A glutamine on one of the target's helices lies in the midst of the site considered here, with a lysine and a glutamate close by and an aspartate on another helix. The target is a YhbY family RNA-binding protein from the DPANN group, possibly a single domain of it, and the binder is a nanobody of 120 residues. All structures and changes in binding described here are computed, and none has been measured.

Target sequence: MNMKTEEIKKLKSRARLMEPIVRIGKNGLTDSAILQVKKMINKKKLVKVKFLRSFIESNDRKAAAKQLAEATNSELIDQVGFVAVLYKR

Starting binder: QVQLVESGGGLVQAGGSLRLSCAASGSIFRFNLMGWYRQAPGKQREVVATSFSSGTTNYADSVKGRFTISRDNDKNTVDLQMNNLKPEDTADYYCRAADYRRIDKIYAYWGQGTQVTVSS

Predicted structure:
Amino acid sequence: MNMKTEEIKKLKSRARLMEPIVRIGKNGLTDSAILQVKKMINKKKLVKVKFLRSFIESNDRKAAAKQLAEATNSELIDQVGFVAVLYKR
Amino acid sequence: QVQLVESGGGLVQAGGSLRLSCAASGSIFRFNLMGWYRQAPGKQREVVATSFSSGTTNYADSVKGRFTISRDNDKNTVDLQMNNLKPEDTADYYCRAADYRRIDKIYAYWGQGTQVTVSS
């Protein structure tokens, strides 16, 4: 991660009011979910993804957020509660 | 073309261990993700364990602490060490390799499967 602390704080602040663009359910990090996030992050640069209860019951959300960032070639800015925030320069 | 070759399945008694191995041939490129999936009779295929080329891993809750995924990026191989096997682990196990580097396309390949049967 090459980002400065001030950049991260600004991105977190912008993300607080955003709506999730993708919700991850019981089927997990499917190809279609990853492709959706890739397309949206390419357009919007900063996106929010929500993990549904059906996913969290069976999966580690912190590990899943890292895998999603790697799969989409983006940076994991924040993971709090059921939400991951991803950014691509 | 790319082929995934699985090995290591078989019959084992409950509490036993098996090691599944999967090698990708026909590609000179490393995959971002390699993993193991399974399908029991009458059920949908489910994820068991996945490993990204960076070393990040994810496991289904039902196998955590019992199964360990490992991969060799240079050989394009992924193994699944399965310990303390239970009858509920009985399924066809499939290797999958995927490349997510393109924004608009996913390249994904599946093995033909290897049967794991755990007797009680």

Residues are numbered sequentially along each chain, not by an antibody scheme. Initially, the binder's CDR2 loop lies against the target's Gln67, Glu70 and Ala71, while CDR3 reaches across Asp31, Ile34, Leu35 and Lys38. Each step makes one swap in the template, the best design so far.

Introduced into the template, histidine in place of Tyr59 in CDR2 produces no net change in predicted binding. The tyrosine only grazes the target's Ser58 and Asn59, and histidine makes no lasting contact. The binder's Thr56 also slips off Gln67 without evident cost. The template keeps its tyrosine.

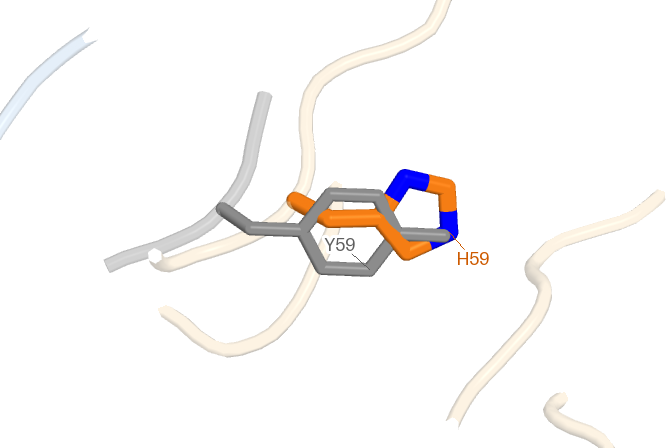
Histidine in place of Tyr59, with no target residue near enough to draw; close-ups show the old side chain in gray, the new in orange and target residues in blue. The close-ups each come from a single predicted structure, whose polar contacts are dashed; the text counts only contacts that most of the models share.

With methionine in place of Tyr100 in CDR3, the binder is predicted to bind less tightly. Tyrosine hydrogen-bonds to the target's Asp31, rests against Ile34 and Ala71, and bonds to Lys38 through the backbone. The variant cannot be placed reliably, but a flexible chain may be a poor substitute for a broad ring. Tyrosine stays.

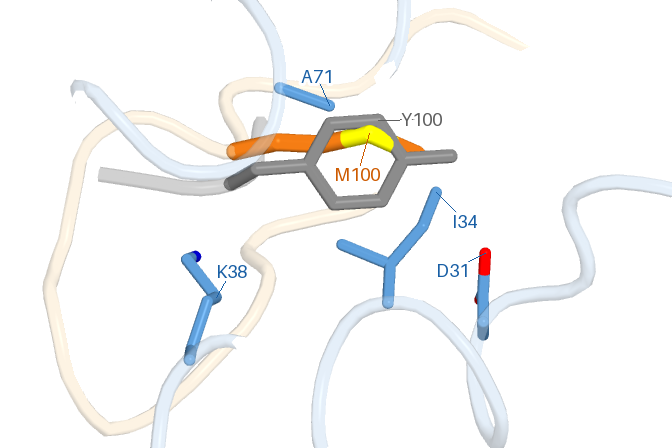
Methionine in place of Tyr100, with the target's Asp31, Ile34, Lys38 and Ala71.

Carrying leucine in place of Phe52 in CDR2, the modelled complex is far less stable than the template's. Phenylalanine covers the target's Gln67, Glu70 and Ala71. No dependable arrangement emerges for leucine, which is also hydrophobic but presumably too small or the wrong shape for this surface. The swap is dropped.

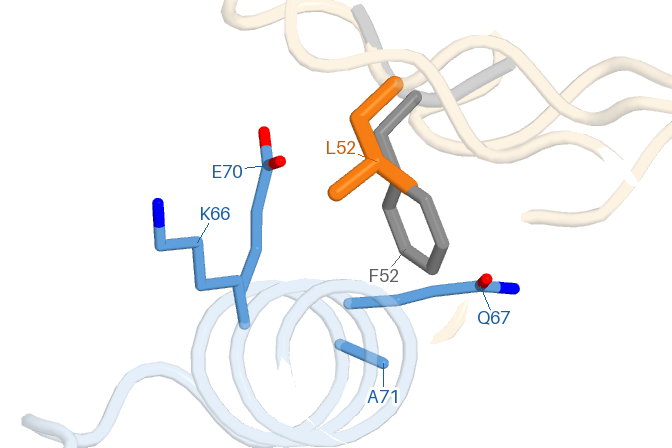
Leucine in place of Phe52, with the target's Lys66, Gln67, Glu70 and Ala71.

If the binder takes leucine in place of Ile106 in CDR3, its complex is expected to form less readily. Isoleucine lies against the target's Asp31 and Leu35. The two side chains differ only in branching, and with the variant's position uncertain, the contacts cannot explain the loss. Isoleucine is retained.

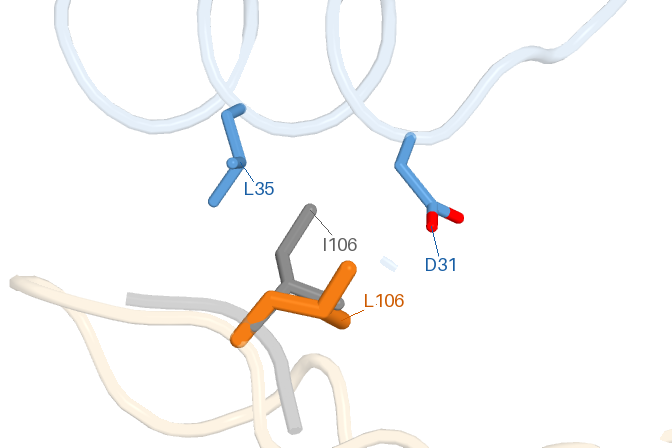
Leucine in place of Ile106, with the target's Asp31 and Leu35.

Assessed with leucine in place of Ser54 in CDR2, the binder far outperforms the template in the predictions. Serine offers one hydrogen bond to the target's Glu70, whereas leucine lies along Lys66, Gln67 and Glu70 and makes a backbone hydrogen bond to Gln67. The carbon-rich stems of these polar residues probably suit a nonpolar partner.

The whole binder also shifts. Its Phe52 leaves Glu70 and Ala71 for the hydrophobic Leu29 and Ile34, and its Ser53 gains a backbone bond to Gln67 as Thr50 loses its bond there. The gain may owe much to this reseating. This design becomes the template.

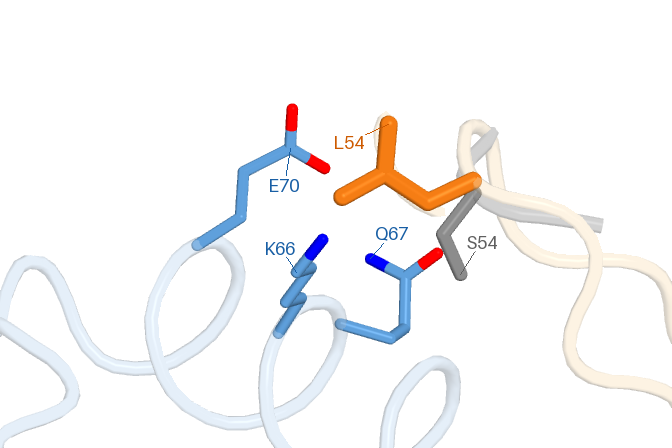
Leucine in place of Ser54, the old binder laid onto the new pose, with the target's Lys66, Gln67 and Glu70.

With glutamate in place of Tyr100, predicted affinity falls sharply. Only the backbone bond to the target's Lys38 survives, while the bonds to Asp31 and, in this pose, Asn73 disappear along with the packing against Ile34 and Ala71. Besides removing the ring, the swap brings a negative charge near Asp31, which likely repels it. The template is unchanged.

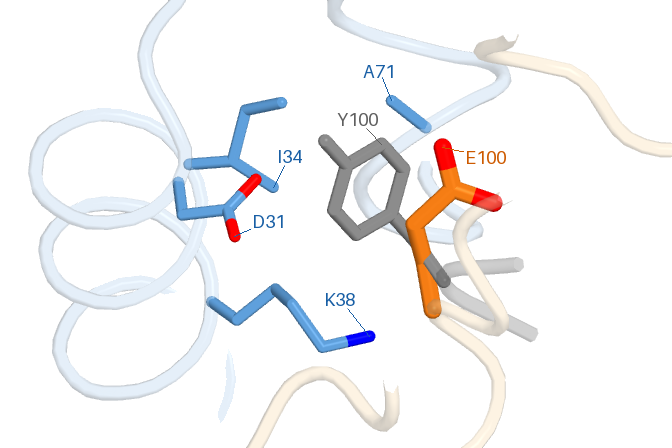
Glutamate in place of Tyr100, with the target's Asp31, Ile34, Lys38 and Ala71.

Tryptophan in place of Ile103 in CDR3 produces no net change in computed binding. Isoleucine touches the target's Asn42, and the larger ring reaches Lys39 as well. Extra coverage of this polar patch seems to be worth little, and the swap is not carried forward.

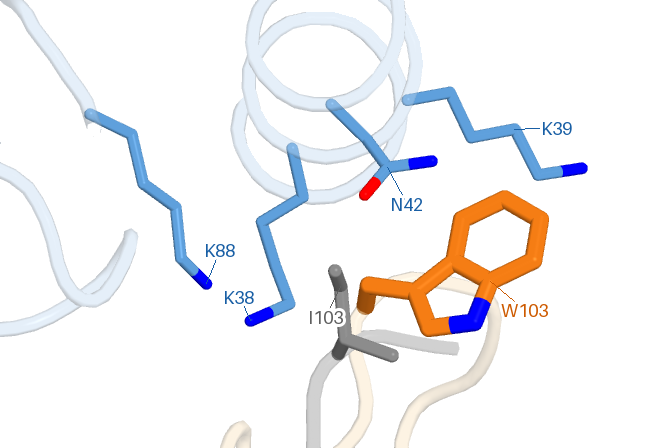
Tryptophan in place of Ile103, with the target's Lys38, Lys39, Asn42 and Lys88.

With aspartate in place of Arg96 in CDR3, the modelled binder holds the target far less tightly. Arginine forms a salt bridge with the target's Asp31. The variant finds no reliable placement, plausibly because an attractive pair has become two like charges. Arginine stays.

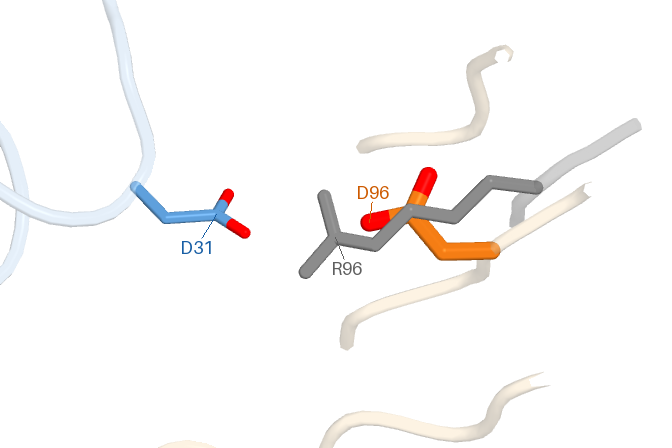
Aspartate in place of Arg96, with the target's Asp31.

Carrying serine in place of Thr56 in CDR2, the complex is predicted to be much less stable. Threonine nestles against the target's Phe55 and Gln67, while serine keeps only Gln67. The missing methyl group appears to supply a valuable nonpolar contact, so threonine is kept.

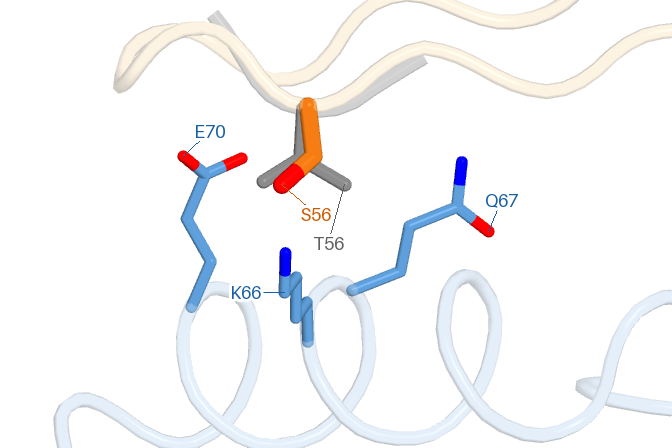
Serine in place of Thr56, the old binder laid onto the new pose, with the target's Lys66, Gln67 and Glu70.

If the binder takes glutamine in place of Leu54, the complex is expected to form far less readily. Of leucine's three target partners, glutamine retains only Glu70. The binder moves, parting its Phe52 from Ile34, Ser53's backbone from Gln67 and Thr56 from Phe55. Since serine also fares worse here, nonpolar bulk seems to matter more than length. Leucine remains.

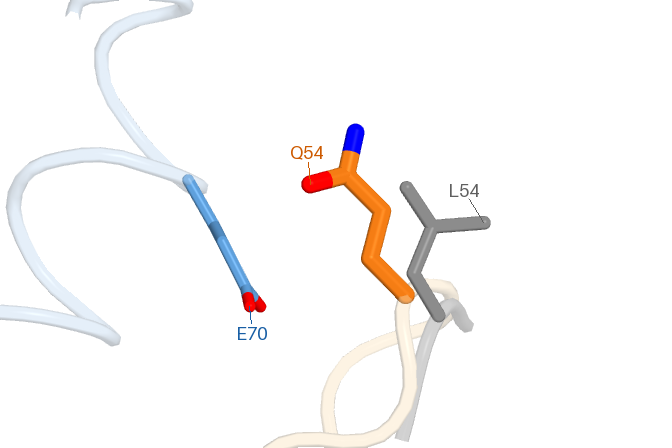
Glutamine in place of Leu54, the old binder laid onto the new pose, with the target's Glu70.

Assessed with phenylalanine in place of Tyr100, the binder performs like the template in the predictions. The hydrogen bonds to the target's Asp31 and Asn73 go, but the ring lies against Asp31, Ile34 and Ala71, and the backbone bond to Lys38 persists. Set beside methionine and glutamate, this suggests that the ring matters more than the hydroxyl. The template keeps tyrosine.

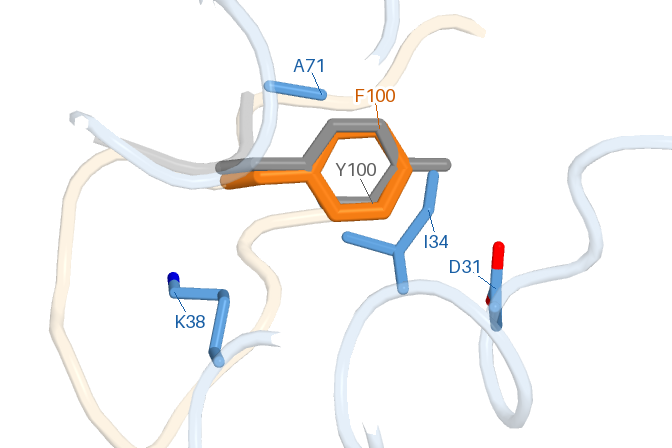
Phenylalanine in place of Tyr100, with the target's Asp31, Ile34, Lys38 and Ala71.

With glutamine in place of Ser53 in CDR2, computed affinity drops steeply. Serine hydrogen-bonds to the target's Glu70 and, through the backbone, to Gln67. Glutamine merely brushes both, and the binder's Arg101 loses its backbone bond to Asn73. The longer side chain probably cannot fit these short-range bonds, and serine stays.

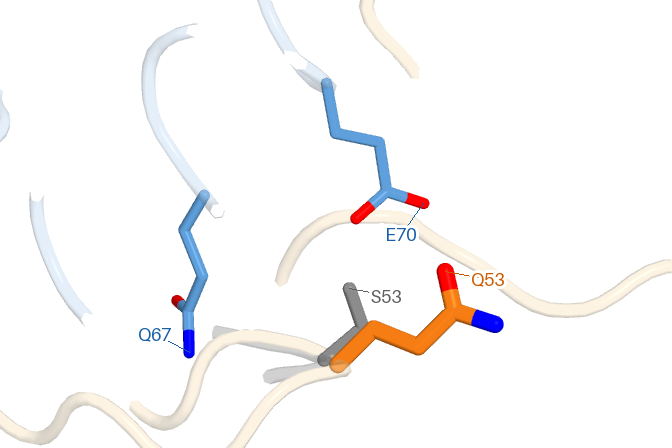
Glutamine in place of Ser53, with the target's Gln67 and Glu70.

Introduced into the template, isoleucine in place of Phe52 produces a large loss in predicted binding. The ring now sits against the target's Leu29, Ile34 and Gln67, and the variant has no trustworthy pose. As with leucine earlier, a branched aliphatic chain seems unable to stand in for the flat ring, which is retained.

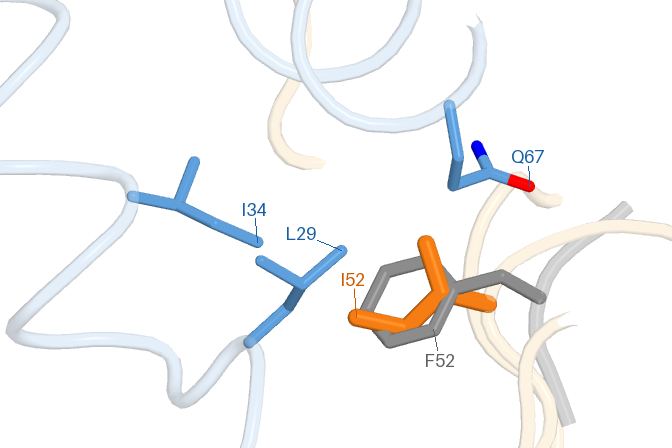
Isoleucine in place of Phe52, laid onto the earlier design's pose, with the target's Leu29, Ile34 and Gln67.

With aspartate in place of Gly55 in CDR2, the binder is predicted to bind far less tightly. Glycine scarcely meets the target's Asn59 and Gln67, and the variant cannot be positioned with confidence, so contacts do not explain the result. The loop may need glycine's backbone freedom or lack room for a charged group. Glycine stays.

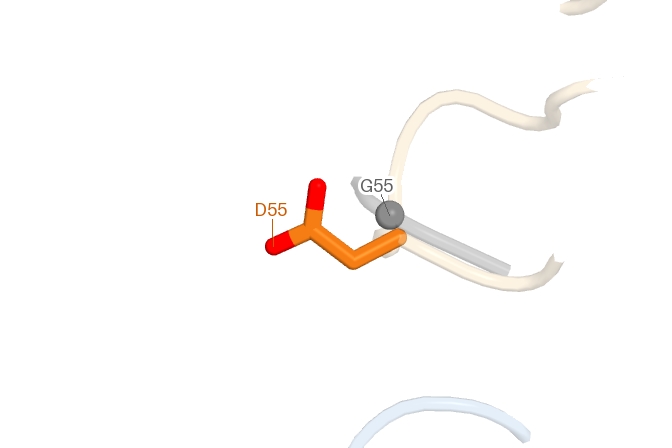
Aspartate in place of Gly55, laid onto the earlier design's pose, with no target residue near enough to draw.

Carrying leucine in place of Ile106, now alongside Leu54, the modelled complex is more stable than the template's. Leucine itself gives up the target's Leu35 and only skims Asp31. Elsewhere, the binder's Asn32 and Arg101 settle against Ala71 and Tyr100 against Asp31, while Thr56 leaves Gln67 and Ile103 leaves Asn42. The benefit therefore looks indirect and, given this swap's earlier loss, dependent on the pose that came with Leu54. This design becomes the template.

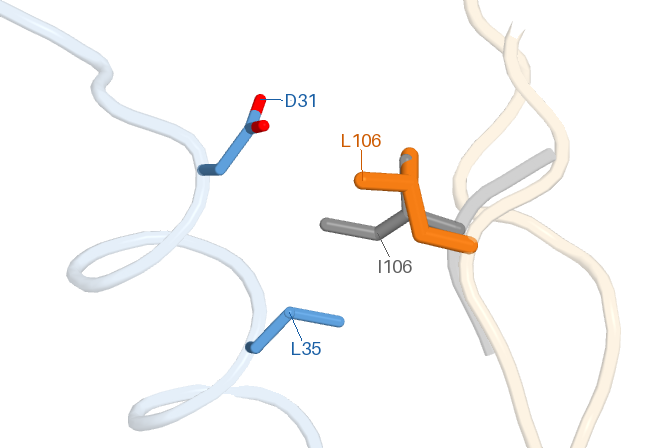
Leucine in place of Ile106, with the target's Asp31 and Leu35.

If the binder takes glutamine in place of Leu33 in CDR1, the complex is expected to form more readily. Neither residue keeps a steady hold on the target, and the only other change is that the binder's Leu54 releases Glu70. The contacts leave the gain unexplained, though the swap might alter how the loops are supported. It enters the template.

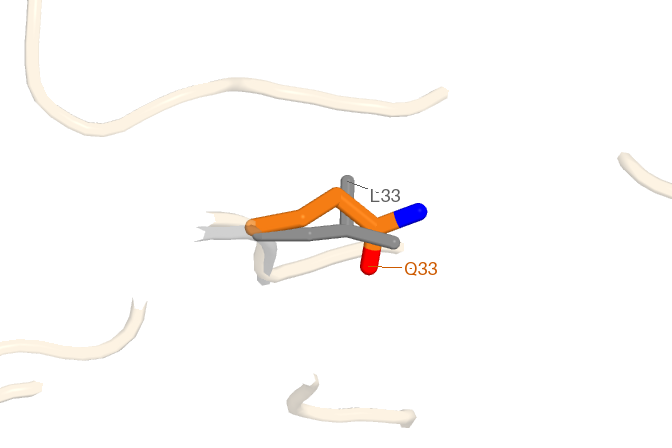
Glutamine in place of Leu33, with no target residue near enough to draw.

Assessed with leucine in place of Asn32 in CDR1, the binder falls far below the template in the predictions. Asparagine rests against the target's Ala71, whereas leucine makes no lasting contact, and the binder's Arg101 stops packing against Ala71 and Asn73. The small polar residue may help hold CDR3 in position, and it is kept.

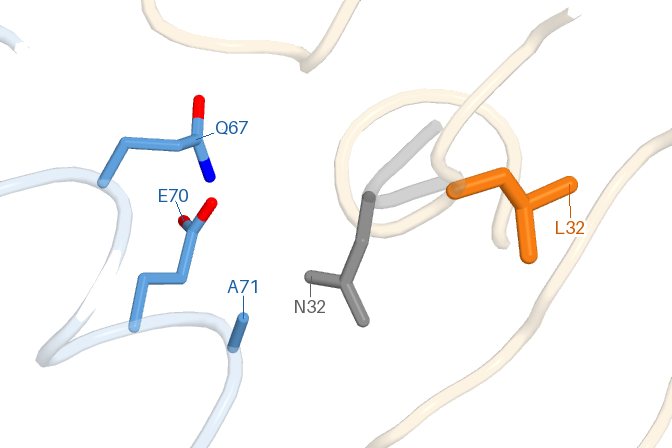
Leucine in place of Asn32, with the target's Gln67, Glu70 and Ala71.

The best design overall thus carries Gln33, Leu54 and Leu106. Its predicted binding is far better than that of the start, and its interface is modelled with confidence.

Final binder: QVQLVESGGGLVQAGGSLRLSCAASGSIFRFNQMGWYRQAPGKQREVVATSFSLGTTNYADSVKGRFTISRDNDKNTVDLQMNNLKPEDTADYYCRAADYRRIDKLYAYWGQGTQVTVSS

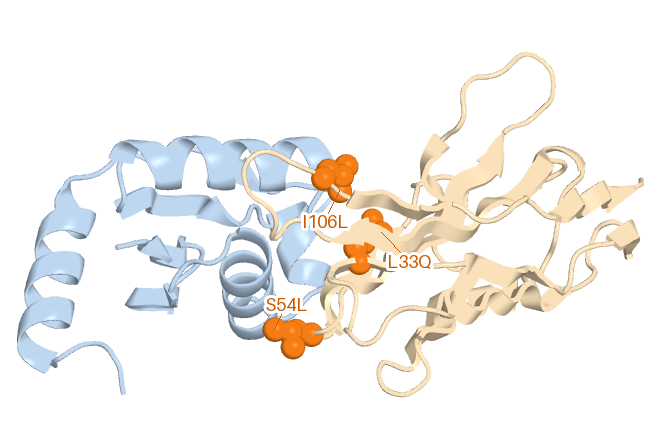
The final complex, with the target in pale blue, the binder in pale orange and the side chains that differ from the start as orange spheres.

For this target, the predictions favor two aromatic anchors in the binder: phenylalanine at 52, against the target's Leu29, Ile34 and Gln67, and tyrosine or phenylalanine at 100, against Asp31, Ile34 and Ala71. They favor arginine at 96 opposite Asp31, and a closely fitted CDR2, with a small serine at 53 bonding to Gln67 and Glu70, leucine at 54 along Lys66 and Gln67, glycine at 55, and threonine at 56 beside Leu29 and Phe55. Asparagine at 32, glutamine at 33 and, once Leu54 is present, leucine at 106 are also preferred, probably in part for indirect reasons. Positions 59 and 103 tolerate the swaps tried. The predictions argue against negative charge near the target's Asp31, aliphatic replacements for either ring, a polar residue at 54, and larger side chains at 53 or 55.